Researcher: The target is a YafQ family toxin from a type II toxin-antitoxin system: MLKIEYQGQFKKDYKLALKRGCNPELLTEVISMLANEQELPEKYRDHNLMNSRSYKNARECHIQPDWLLIYQTNKDILTLKLLRTGSHSDLF

The starting antibody Fv, numbered sequentially along each chain, is: VH: QVQLVQSGAEVKKPGASVKVSCKASGYTEGDPDMNWVRQAPGQGLEWMGDIHGLFNVAQYDKKFQGRVTMTRDTSISTAYMELSRLRSDDTAVYYCARQEGDDYLYTSLDVWGQGTTVTVSS VL: DIQMTQSPSFLSASVGDRVTITCRASQGNSNQFAWYQQKPEKAPKRLIYAASNLKSGVPSRFSGSGSGTEFTLTISSLQPEDFATYYCQQGYKGLFTFGQGTKLEIK

Co-folded model of the target and the binder:
């Protein structure tokens, strides 16, 4: 399993999502699949953020239609890095 | 200072399950992972697995895969380890342990609980 | 899977002696090594993390060194309170492995 890491901004994003009534189990399910290097089901619309100036070498998936997870994987150090989570308007 | 306080000693029969709790008290910065380590009488330390500090995402050593479940309840700062289908060789002291603070780049165990003795006997 | 071999398994020494304990990993190239001290009926205490960093409050007579697959713990002048069992530990791919222990007893 990849080591799950995050920095202070992701923790703030996560706390805000909880205050807004987001179900943390939905996010945890996706994080678990990513940490086990499982391919996400199509409904999560997982894709590269190839042209993002803000999120270089990152991927985006949809926990729900307007609940995003922005993350990176680094296979050299076996790490899943959680960058941001929240709505499109909060993140972009 | 953070203290980890574990639930009390347990005596179980083979085939039963045991659930050990570990409550963090005191101030800590961050949400470090909680690790579980056991020690059979006269034996060394054996890492069993961990539960992520922020999520209910756990990983287990392959020796325990399929018999152990690690969870946490962040609302009461408590982690749990449940071991099922107990055998006599599961008799051990079970520790919870974690690092102090947010230095997750150094994977080591700074703060330890007092240990919970689980005895599995017929 | 990483196996950790700690040597010696048992060491008898006198107060004031310099002692060295060695831990070898079967593979891996991580400096995610730690050393623990455990006294009878007590939980382990971390002495050293990241191979060579002393934990705050640990006496300076303890030192750690090494890289790659071989790591050492040195006690420069053994004190009466240092008689205990010592364990090395490596983290790799988010997994932890302990050495089998070294029991250090008074001669």
């Amino acid at each position: 399993m990849l080591k799950i890491e995050y920095q202070g901004q992701f923790k703030k994003d996560y706390k805000l999502a909880l205050k807004r009534g987001c179900n943390p189990e939905l996010l945890t399910e996706v994080i678990s699949m990513l940490a086990n290097e499982q391919e996400l089901p199509e409904k999560y619309r997982d894709h590269n953020l190839m042209n993002s100036r803000s999120y270089k070498n990152a991927r985006e998936c949809h926990i729900q239609p307007d609940w995003l997870l922005i993350y990176q994987t680094n296979k050299d150090i076996l790490t899943l890095k959680l960058l941001r989570t929240g709505s499109h308007s909060d993140l972009f | 200072q953070v203290q980890l306080v574990q639930s009390g000693a347990e005596v179980k029969k083979p085939g039963a399950s045991v659930k050990v709790s570990c409550k963090a008290s005191g101030y800590t910065e961050g949400d470090p992972d909680m690790n579980w380590v056991r020690q059979a009488p006269g034996q060394g330390l054996e890492w069993m697995g961990d539960i992520h500090g922020l999520f209910n995402v756990a990983q287990y050593d392959k020796k325990f895969q399929g018999r152990v479940t690690m969870t946490r309840d962040t609302s009461i700062s408590t982690a749990y380890m449940e071991l099922s289908r107990l055998r006599s060789d599961d008799t051990a002291v079970y520790y919870c342990a974690r690092q102090e603070g947010d230095d997750y780049l150094y994977t080591s165990l700074d703060v330890w609980g007092q240990g919970t003795t689980v005895t599995v006997s017929s | 899977d990483i196996q950790m071999t700690q040597s010696p398994s048992f060491l008898s020494a006198s107060v004031g002696d310099r002692v060295t304990i060695t831990c070898r990993a079967s593979q891996g190239n991580s400096n995610q090594f730690a050393w623990y001290q455990q006294k009878p009926e007590k939980a382990p205490k971390r002495l050293i993390y990241a191979a060579s960093n002393l934990k705050s409050g640990v006496p300076s007579r303890f030192s750690g060194s090494g890289s790659g697959t071989e790591f050492t713990l040195t006690i420069s002048s053994l004190q009466p309170e240092d008689f205990a069992t010592y364990y090395c530990q490596q983290g790799y791919k988010g997994l932890f492995t302990f050495g089998q222990g070294t029991k250090l007893e008074i001669k």

Where do they meet?

Modeller: Heavy-chain CDR-H2 covers a hydrophobic patch around target Ile4, Tyr6, Phe10, Tyr14 and Ile31. Other loops reach target Lys3, Glu5, Lys11 and Leu78. All structures and binding effects here are computed, and only experiments could confirm them.

Researcher: Heavy-chain Phe55, in CDR-H2, rests against target Phe10, Tyr14, Ile31 and Leu82. What does F55M do?

Modeller: It is predicted to be severely damaging. No reliable pose emerges; flexible methionine probably cannot replace a flat ring in this aromatic pocket.

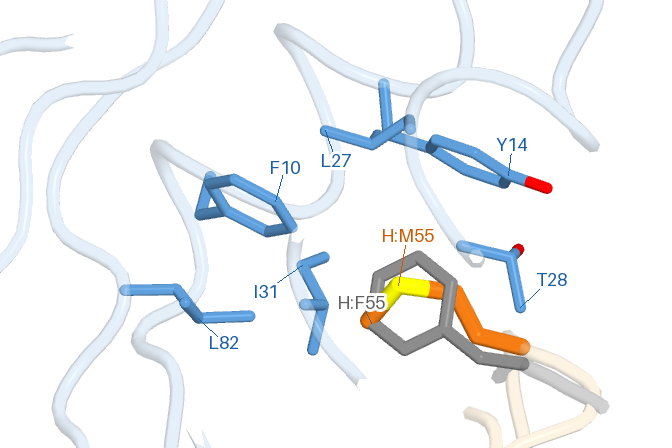
Heavy-chain F55M near target Phe10, Tyr14 and Ile31, with the old side chain gray, the new orange and target residues blue. Here and below, any dashes link polar atoms that lie close in one sampled model; only those that persist from model to model count as bonds in the text.

Researcher: What about heavy-chain T107R in CDR-H3 with light-chain F96Y in CDR-L3? Neither original residue consistently touches the target.

Modeller: The pair is predicted to be advantageous and becomes the incumbent, the design later mutants build on. Heavy-chain Arg107 meets target Lys3, and light-chain Lys93 gains a backbone hydrogen bond with target Met1. Light-chain Tyr96 makes no lasting contact, though either mutation could contribute.

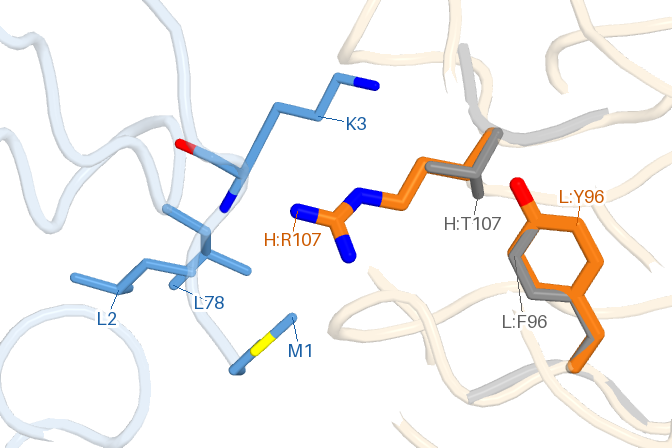
Heavy-chain T107R and light-chain F96Y with target Met1, Leu2, Lys3 and Leu78.

Researcher: Heavy-chain Leu54 lies against target Tyr6 and Tyr14, while light-chain Gly94 grazes target Met1. How do L54K and G94T fare together?

Modeller: They are predicted to be very damaging. With no trustworthy pose, the cause cannot be traced to either.

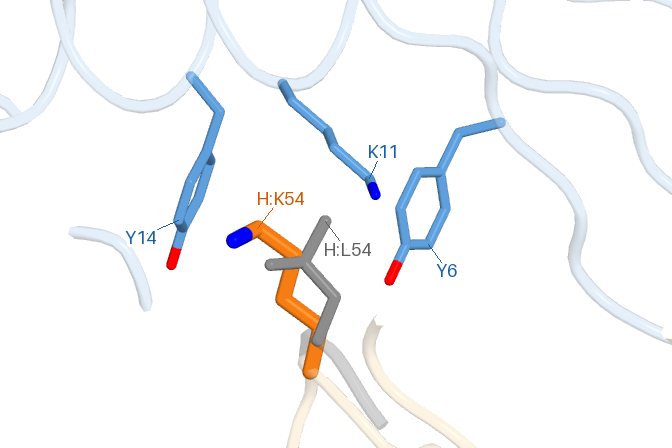
Heavy-chain L54K with target Tyr6, Lys11 and Tyr14.

Researcher: Suppose that leucine by the tyrosines changes through heavy-chain L54Q, alongside L105Y, whose leucine touches target Ile77?

Modeller: That mutant is predicted to be damaging. Heavy-chain Gln54 keeps target Tyr6 but loses Tyr14, and heavy-chain Tyr105 leaves target Ile77. Lost packing at either site may be responsible.

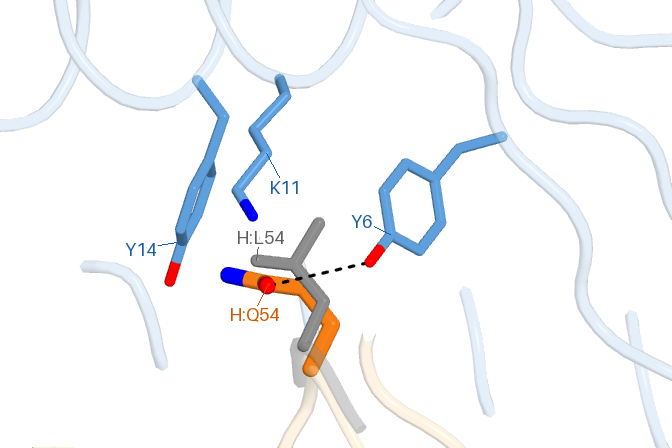
Heavy-chain L54Q beside target Tyr6, Lys11 and Tyr14.

Researcher: In CDR-H1, heavy-chain Asp33 forms a salt bridge with target Lys3. What happens with D33Y?

Modeller: It is predicted to be advantageous and joins the incumbent. The tyrosine lies along target Lys3 and hydrogen-bonds to the target Ile4 backbone, while heavy-chain His52 loses its bond there. Ring packing plus the new bond apparently outweighs the losses.

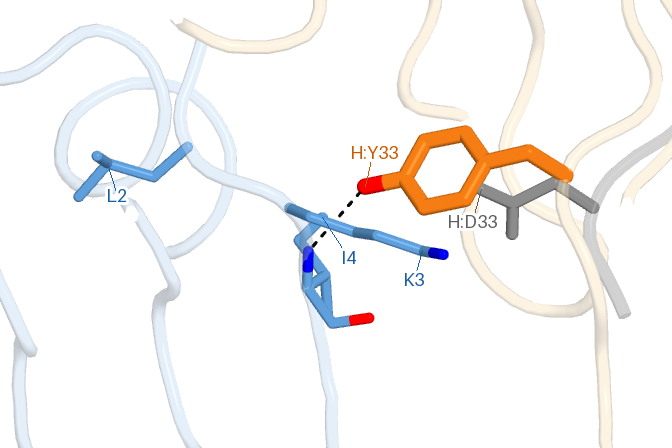
Heavy-chain D33Y with target Leu2, Lys3 and Ile4.

Researcher: Heavy-chain Asp31 touches and hydrogen-bonds to target Tyr6 and pairs with Lys11; heavy-chain Asp102 has no stable contact. What of D31N with D102T?

Modeller: This combination is predicted to be damaging. Heavy-chain Asn31 disengages, and Thr102 only brushes target Glu5. Neutral asparagine cannot keep the salt bridge, a plausible cause, though the two effects are not separated.

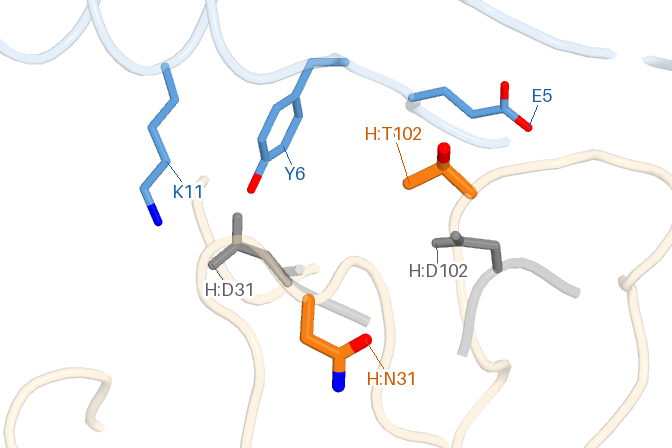
Heavy-chain D31N and D102T with target Glu5, Tyr6 and Lys11.

Researcher: And heavy-chain Y106R, at a CDR-H3 tyrosine with no regular target partner?

Modeller: It is predicted to be tolerated, with little change, so the incumbent stays. The arginine finds no partner either. Neighbouring heavy-chain Arg107 gains a salt bridge to target Glu5 and a hydrogen bond to Thr79, while light-chain Lys93 leaves target Leu78; gains and losses may cancel.

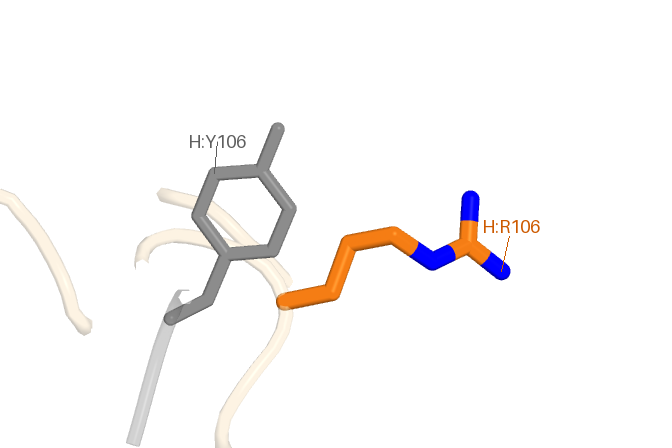
Heavy-chain Y106R, with no target residue near enough to draw.

Researcher: What if heavy-chain D31N and L54Q come together, changing the partners of target Tyr6, Lys11 and Tyr14?

Modeller: The prediction is that they are strongly damaging. Heavy-chain Asn31 merely skims target Tyr6, as heavy-chain Gln54 does target Tyr14. Loosening two adjacent holds probably leaves this edge poorly anchored.

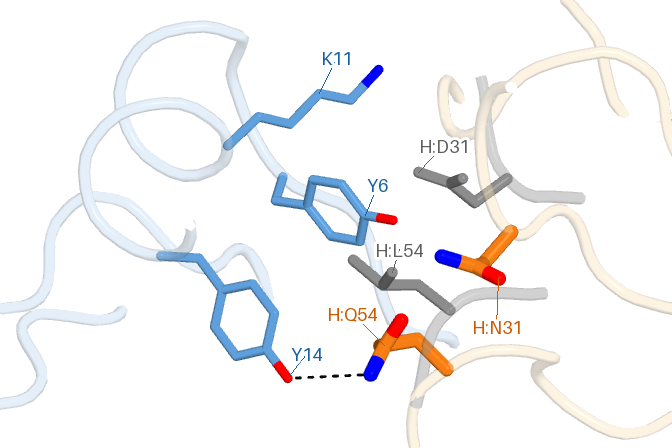
Heavy-chain D31N and L54Q with target Tyr6, Lys11 and Tyr14.

Researcher: Heavy-chain His52 sits on target Ile4 and Tyr6, and heavy-chain Phe55 fills the pocket. How about H52W with F55V?

Modeller: They are predicted to be severely damaging, and no dependable pose results. Tryptophan may crowd the site, valine may underfill it, or both.

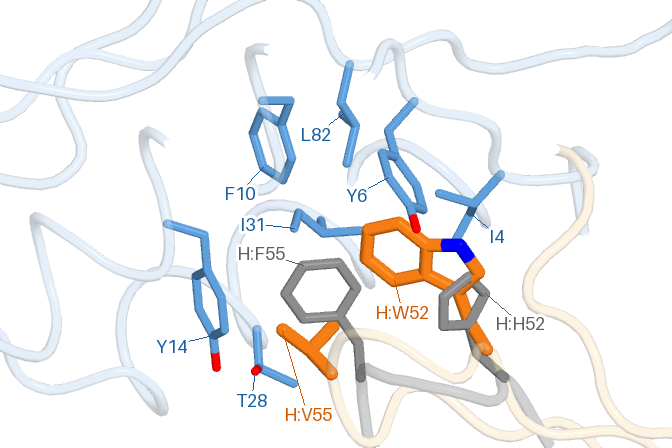
Heavy-chain H52W and F55V among target Ile4, Tyr6, Phe10, Tyr14 and Ile31.

Researcher: Consider heavy-chain L54Q with Y106R. The leucine contacts target Tyr6 and Tyr14, while heavy-chain Tyr106 has no firm contact.

Modeller: This mutant is predicted to be advantageous and becomes the incumbent. Heavy-chain Gln54 rests on target Tyr14, heavy-chain Phe55 trades target Leu82 for Leu27, and heavy-chain Arg107 adds target Glu5 and Thr79. Since Y106R alone is neutral, glutamine appears to help in this setting, despite featuring in damaging pairs. The contacts do not explain why.

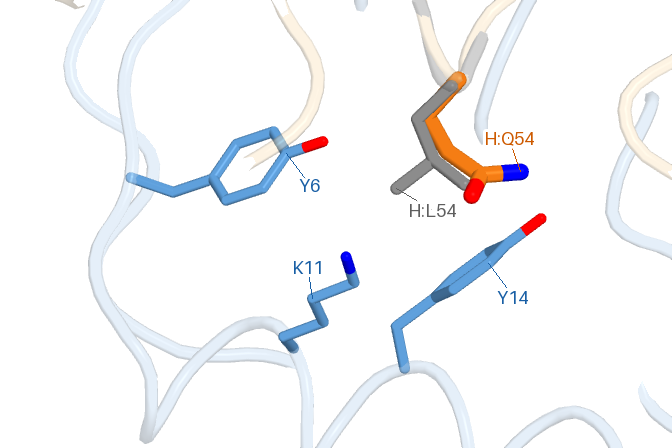
Heavy-chain L54Q near target Tyr6, Lys11 and Tyr14.

Researcher: Heavy-chain Asp102 now sits against target Glu5, two negative charges together. What does D102Y do?

Modeller: It is predicted to be tolerated, without clear gain, and is not kept. Tyrosine preserves the contact without the charge, suggesting the repulsion costs little.

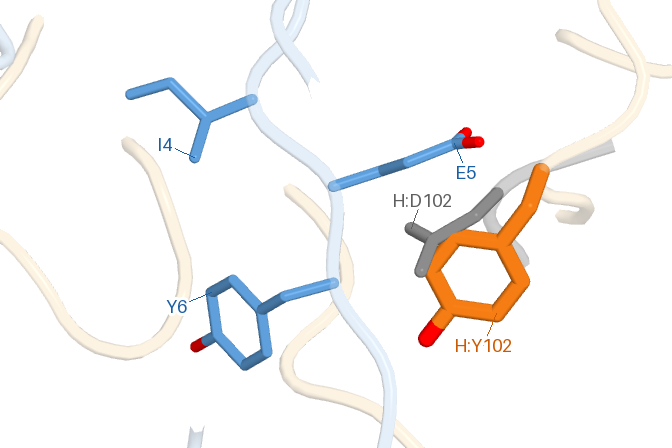
Heavy-chain D102Y with target Ile4, Glu5 and Tyr6.

Researcher: How about heavy-chain Q54Y with F55V? Both old residues touch target Tyr14, and the phenylalanine also reaches target Tyr6, Phe10, Leu27 and Ile31.

Modeller: Together they are predicted to be highly damaging. Heavy-chain Tyr54 meets target Lys11 and Tyr14, but heavy-chain Val55 misses target Tyr6, Tyr14 and Leu27, and heavy-chain Arg107 loses its salt bridge. New contacts seemingly cannot make up for an underfilled pocket.

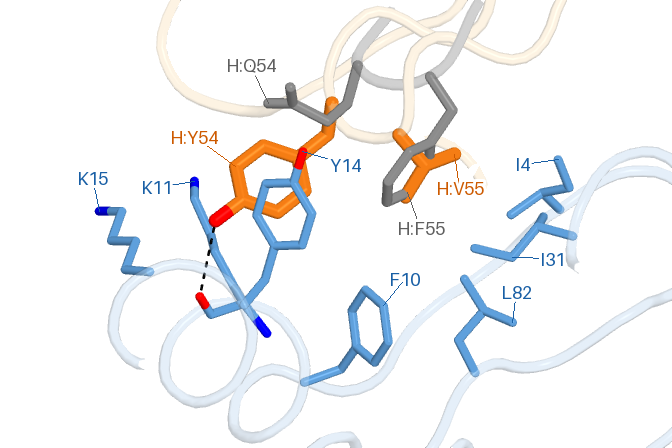
Heavy-chain Q54Y and F55V with target Ile4, Phe10, Lys11, Tyr14 and Ile31.

Researcher: Light-chain Gly94 hydrogen-bonds through its backbone to target Lys3. What follows from G94D?

Modeller: The mutation is predicted to be damaging. That bond disappears, as does the one between light-chain Lys93 and target Met1, and the aspartate scarcely reaches target Leu78. Glycine probably lets CDR-L3 approach closely.

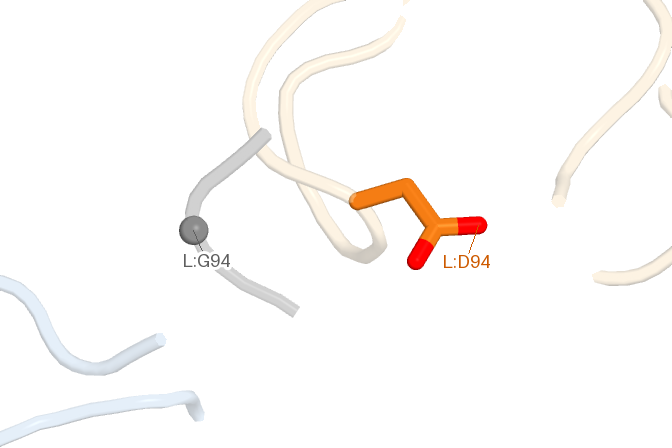
Light-chain G94D, with no target residue within drawing range.

Researcher: And heavy-chain F55N, replacing the ring among target Tyr6, Phe10, Tyr14, Leu27 and Ile31?

Modeller: It is predicted to be severely damaging. No convincing pose forms, likely because a small polar amide suits this hydrophobic pocket poorly.

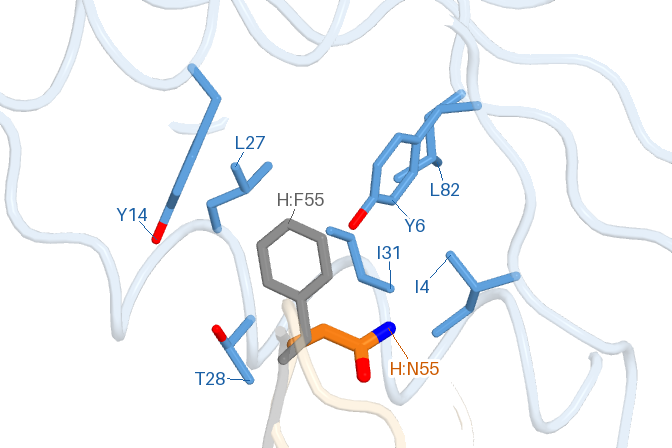
Heavy-chain F55N laid onto the earlier pose, with target Tyr6, Tyr14, Leu27 and Ile31.

Researcher: Heavy-chain Tyr33 touches target Lys3 and bonds to the Ile4 backbone; heavy-chain Asp50 salt-bridges that lysine. What about Y33F with D50S?

Modeller: This pair is predicted to be very damaging. Phenylalanine still meets target Lys3, but both polar links vanish, the pose shifts, and heavy-chain Asp31 loses target Tyr6 and Lys11. The hydroxyl, the carboxylate or both probably keep the antibody aligned.

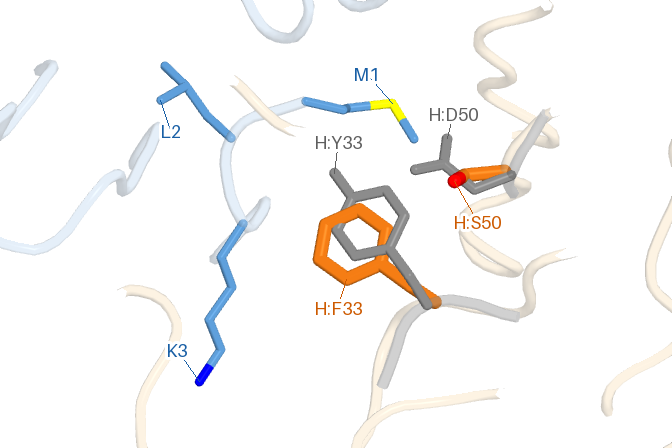
Heavy-chain Y33F and D50S with target Met1, Leu2 and Lys3.

Researcher: Heavy-chain Tyr104 touches target Ile77, and heavy-chain Arg107 engages target Lys3, Glu5, Thr79 and the backbone of Ile77 and Leu78. How do Y104W and R107G fare?

Modeller: They are predicted to be strongly damaging. Neither replacement holds a contact, and heavy-chain Asp31 loses its polar links. Removing arginine's network is a likely cause, although tryptophan may share the blame.

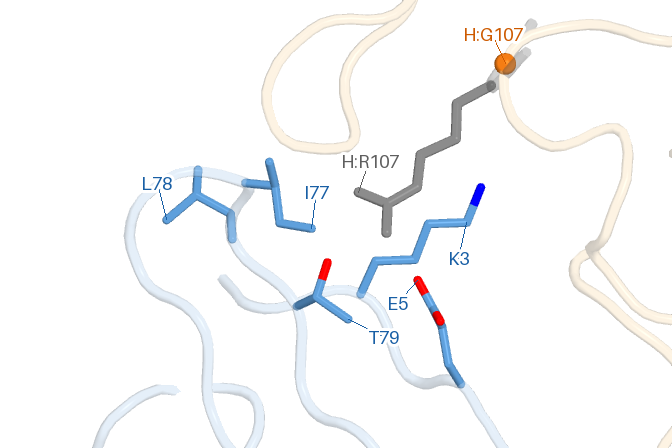
Heavy-chain R107G with target Lys3, Glu5, Ile77, Leu78 and Thr79.

Researcher: Which design comes out best?

Modeller: The incumbent carrying heavy-chain D33Y, L54Q, Y106R and T107R with light-chain F96Y. Its predicted binding is far better than the starting design's, and its interface is confidently modelled.

Its sequence is: VH: QVQLVQSGAEVKKPGASVKVSCKASGYTEGDPYMNWVRQAPGQGLEWMGDIHGQFNVAQYDKKFQGRVTMTRDTSISTAYMELSRLRSDDTAVYYCARQEGDDYLRRSLDVWGQGTTVTVSS VL: DIQMTQSPSFLSASVGDRVTITCRASQGNSNQFAWYQQKPEKAPKRLIYAASNLKSGVPSRFSGSGSGTEFTLTISSLQPEDFATYYCQQGYKGLYTFGQGTKLEIK

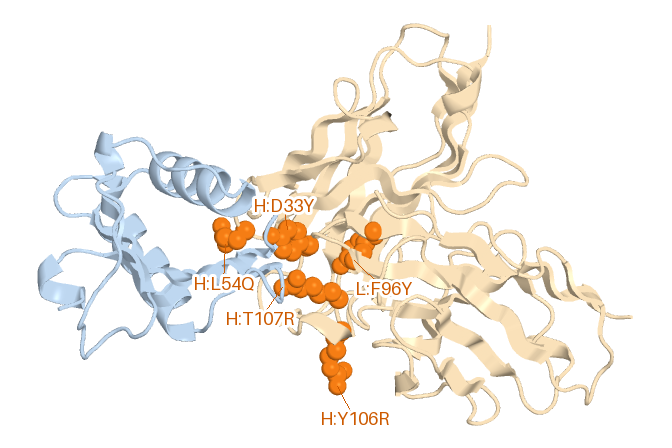
The final complex, with the target pale blue, the binder pale orange and changed side chains as orange spheres.

Researcher: What does this target want from a binder?

Modeller: The predictions favor phenylalanine at heavy-chain 55 in the hydrophobic pocket, surrounded by polar anchors. These are heavy-chain Asp31 for target Lys11, heavy-chain Tyr33 and Asp50 around target Lys3 and Ile4, and heavy-chain Arg107 between target Glu5 and Thr79, although support for several comes from paired mutations. They also favor glycine at light-chain 94. Heavy-chain 102 and 106 tolerate some change, while glutamine at heavy-chain 54 depends on its companions. They disfavor smaller or polar side chains in the pocket, and stripping charges or hydrogen-bonding groups from those anchors.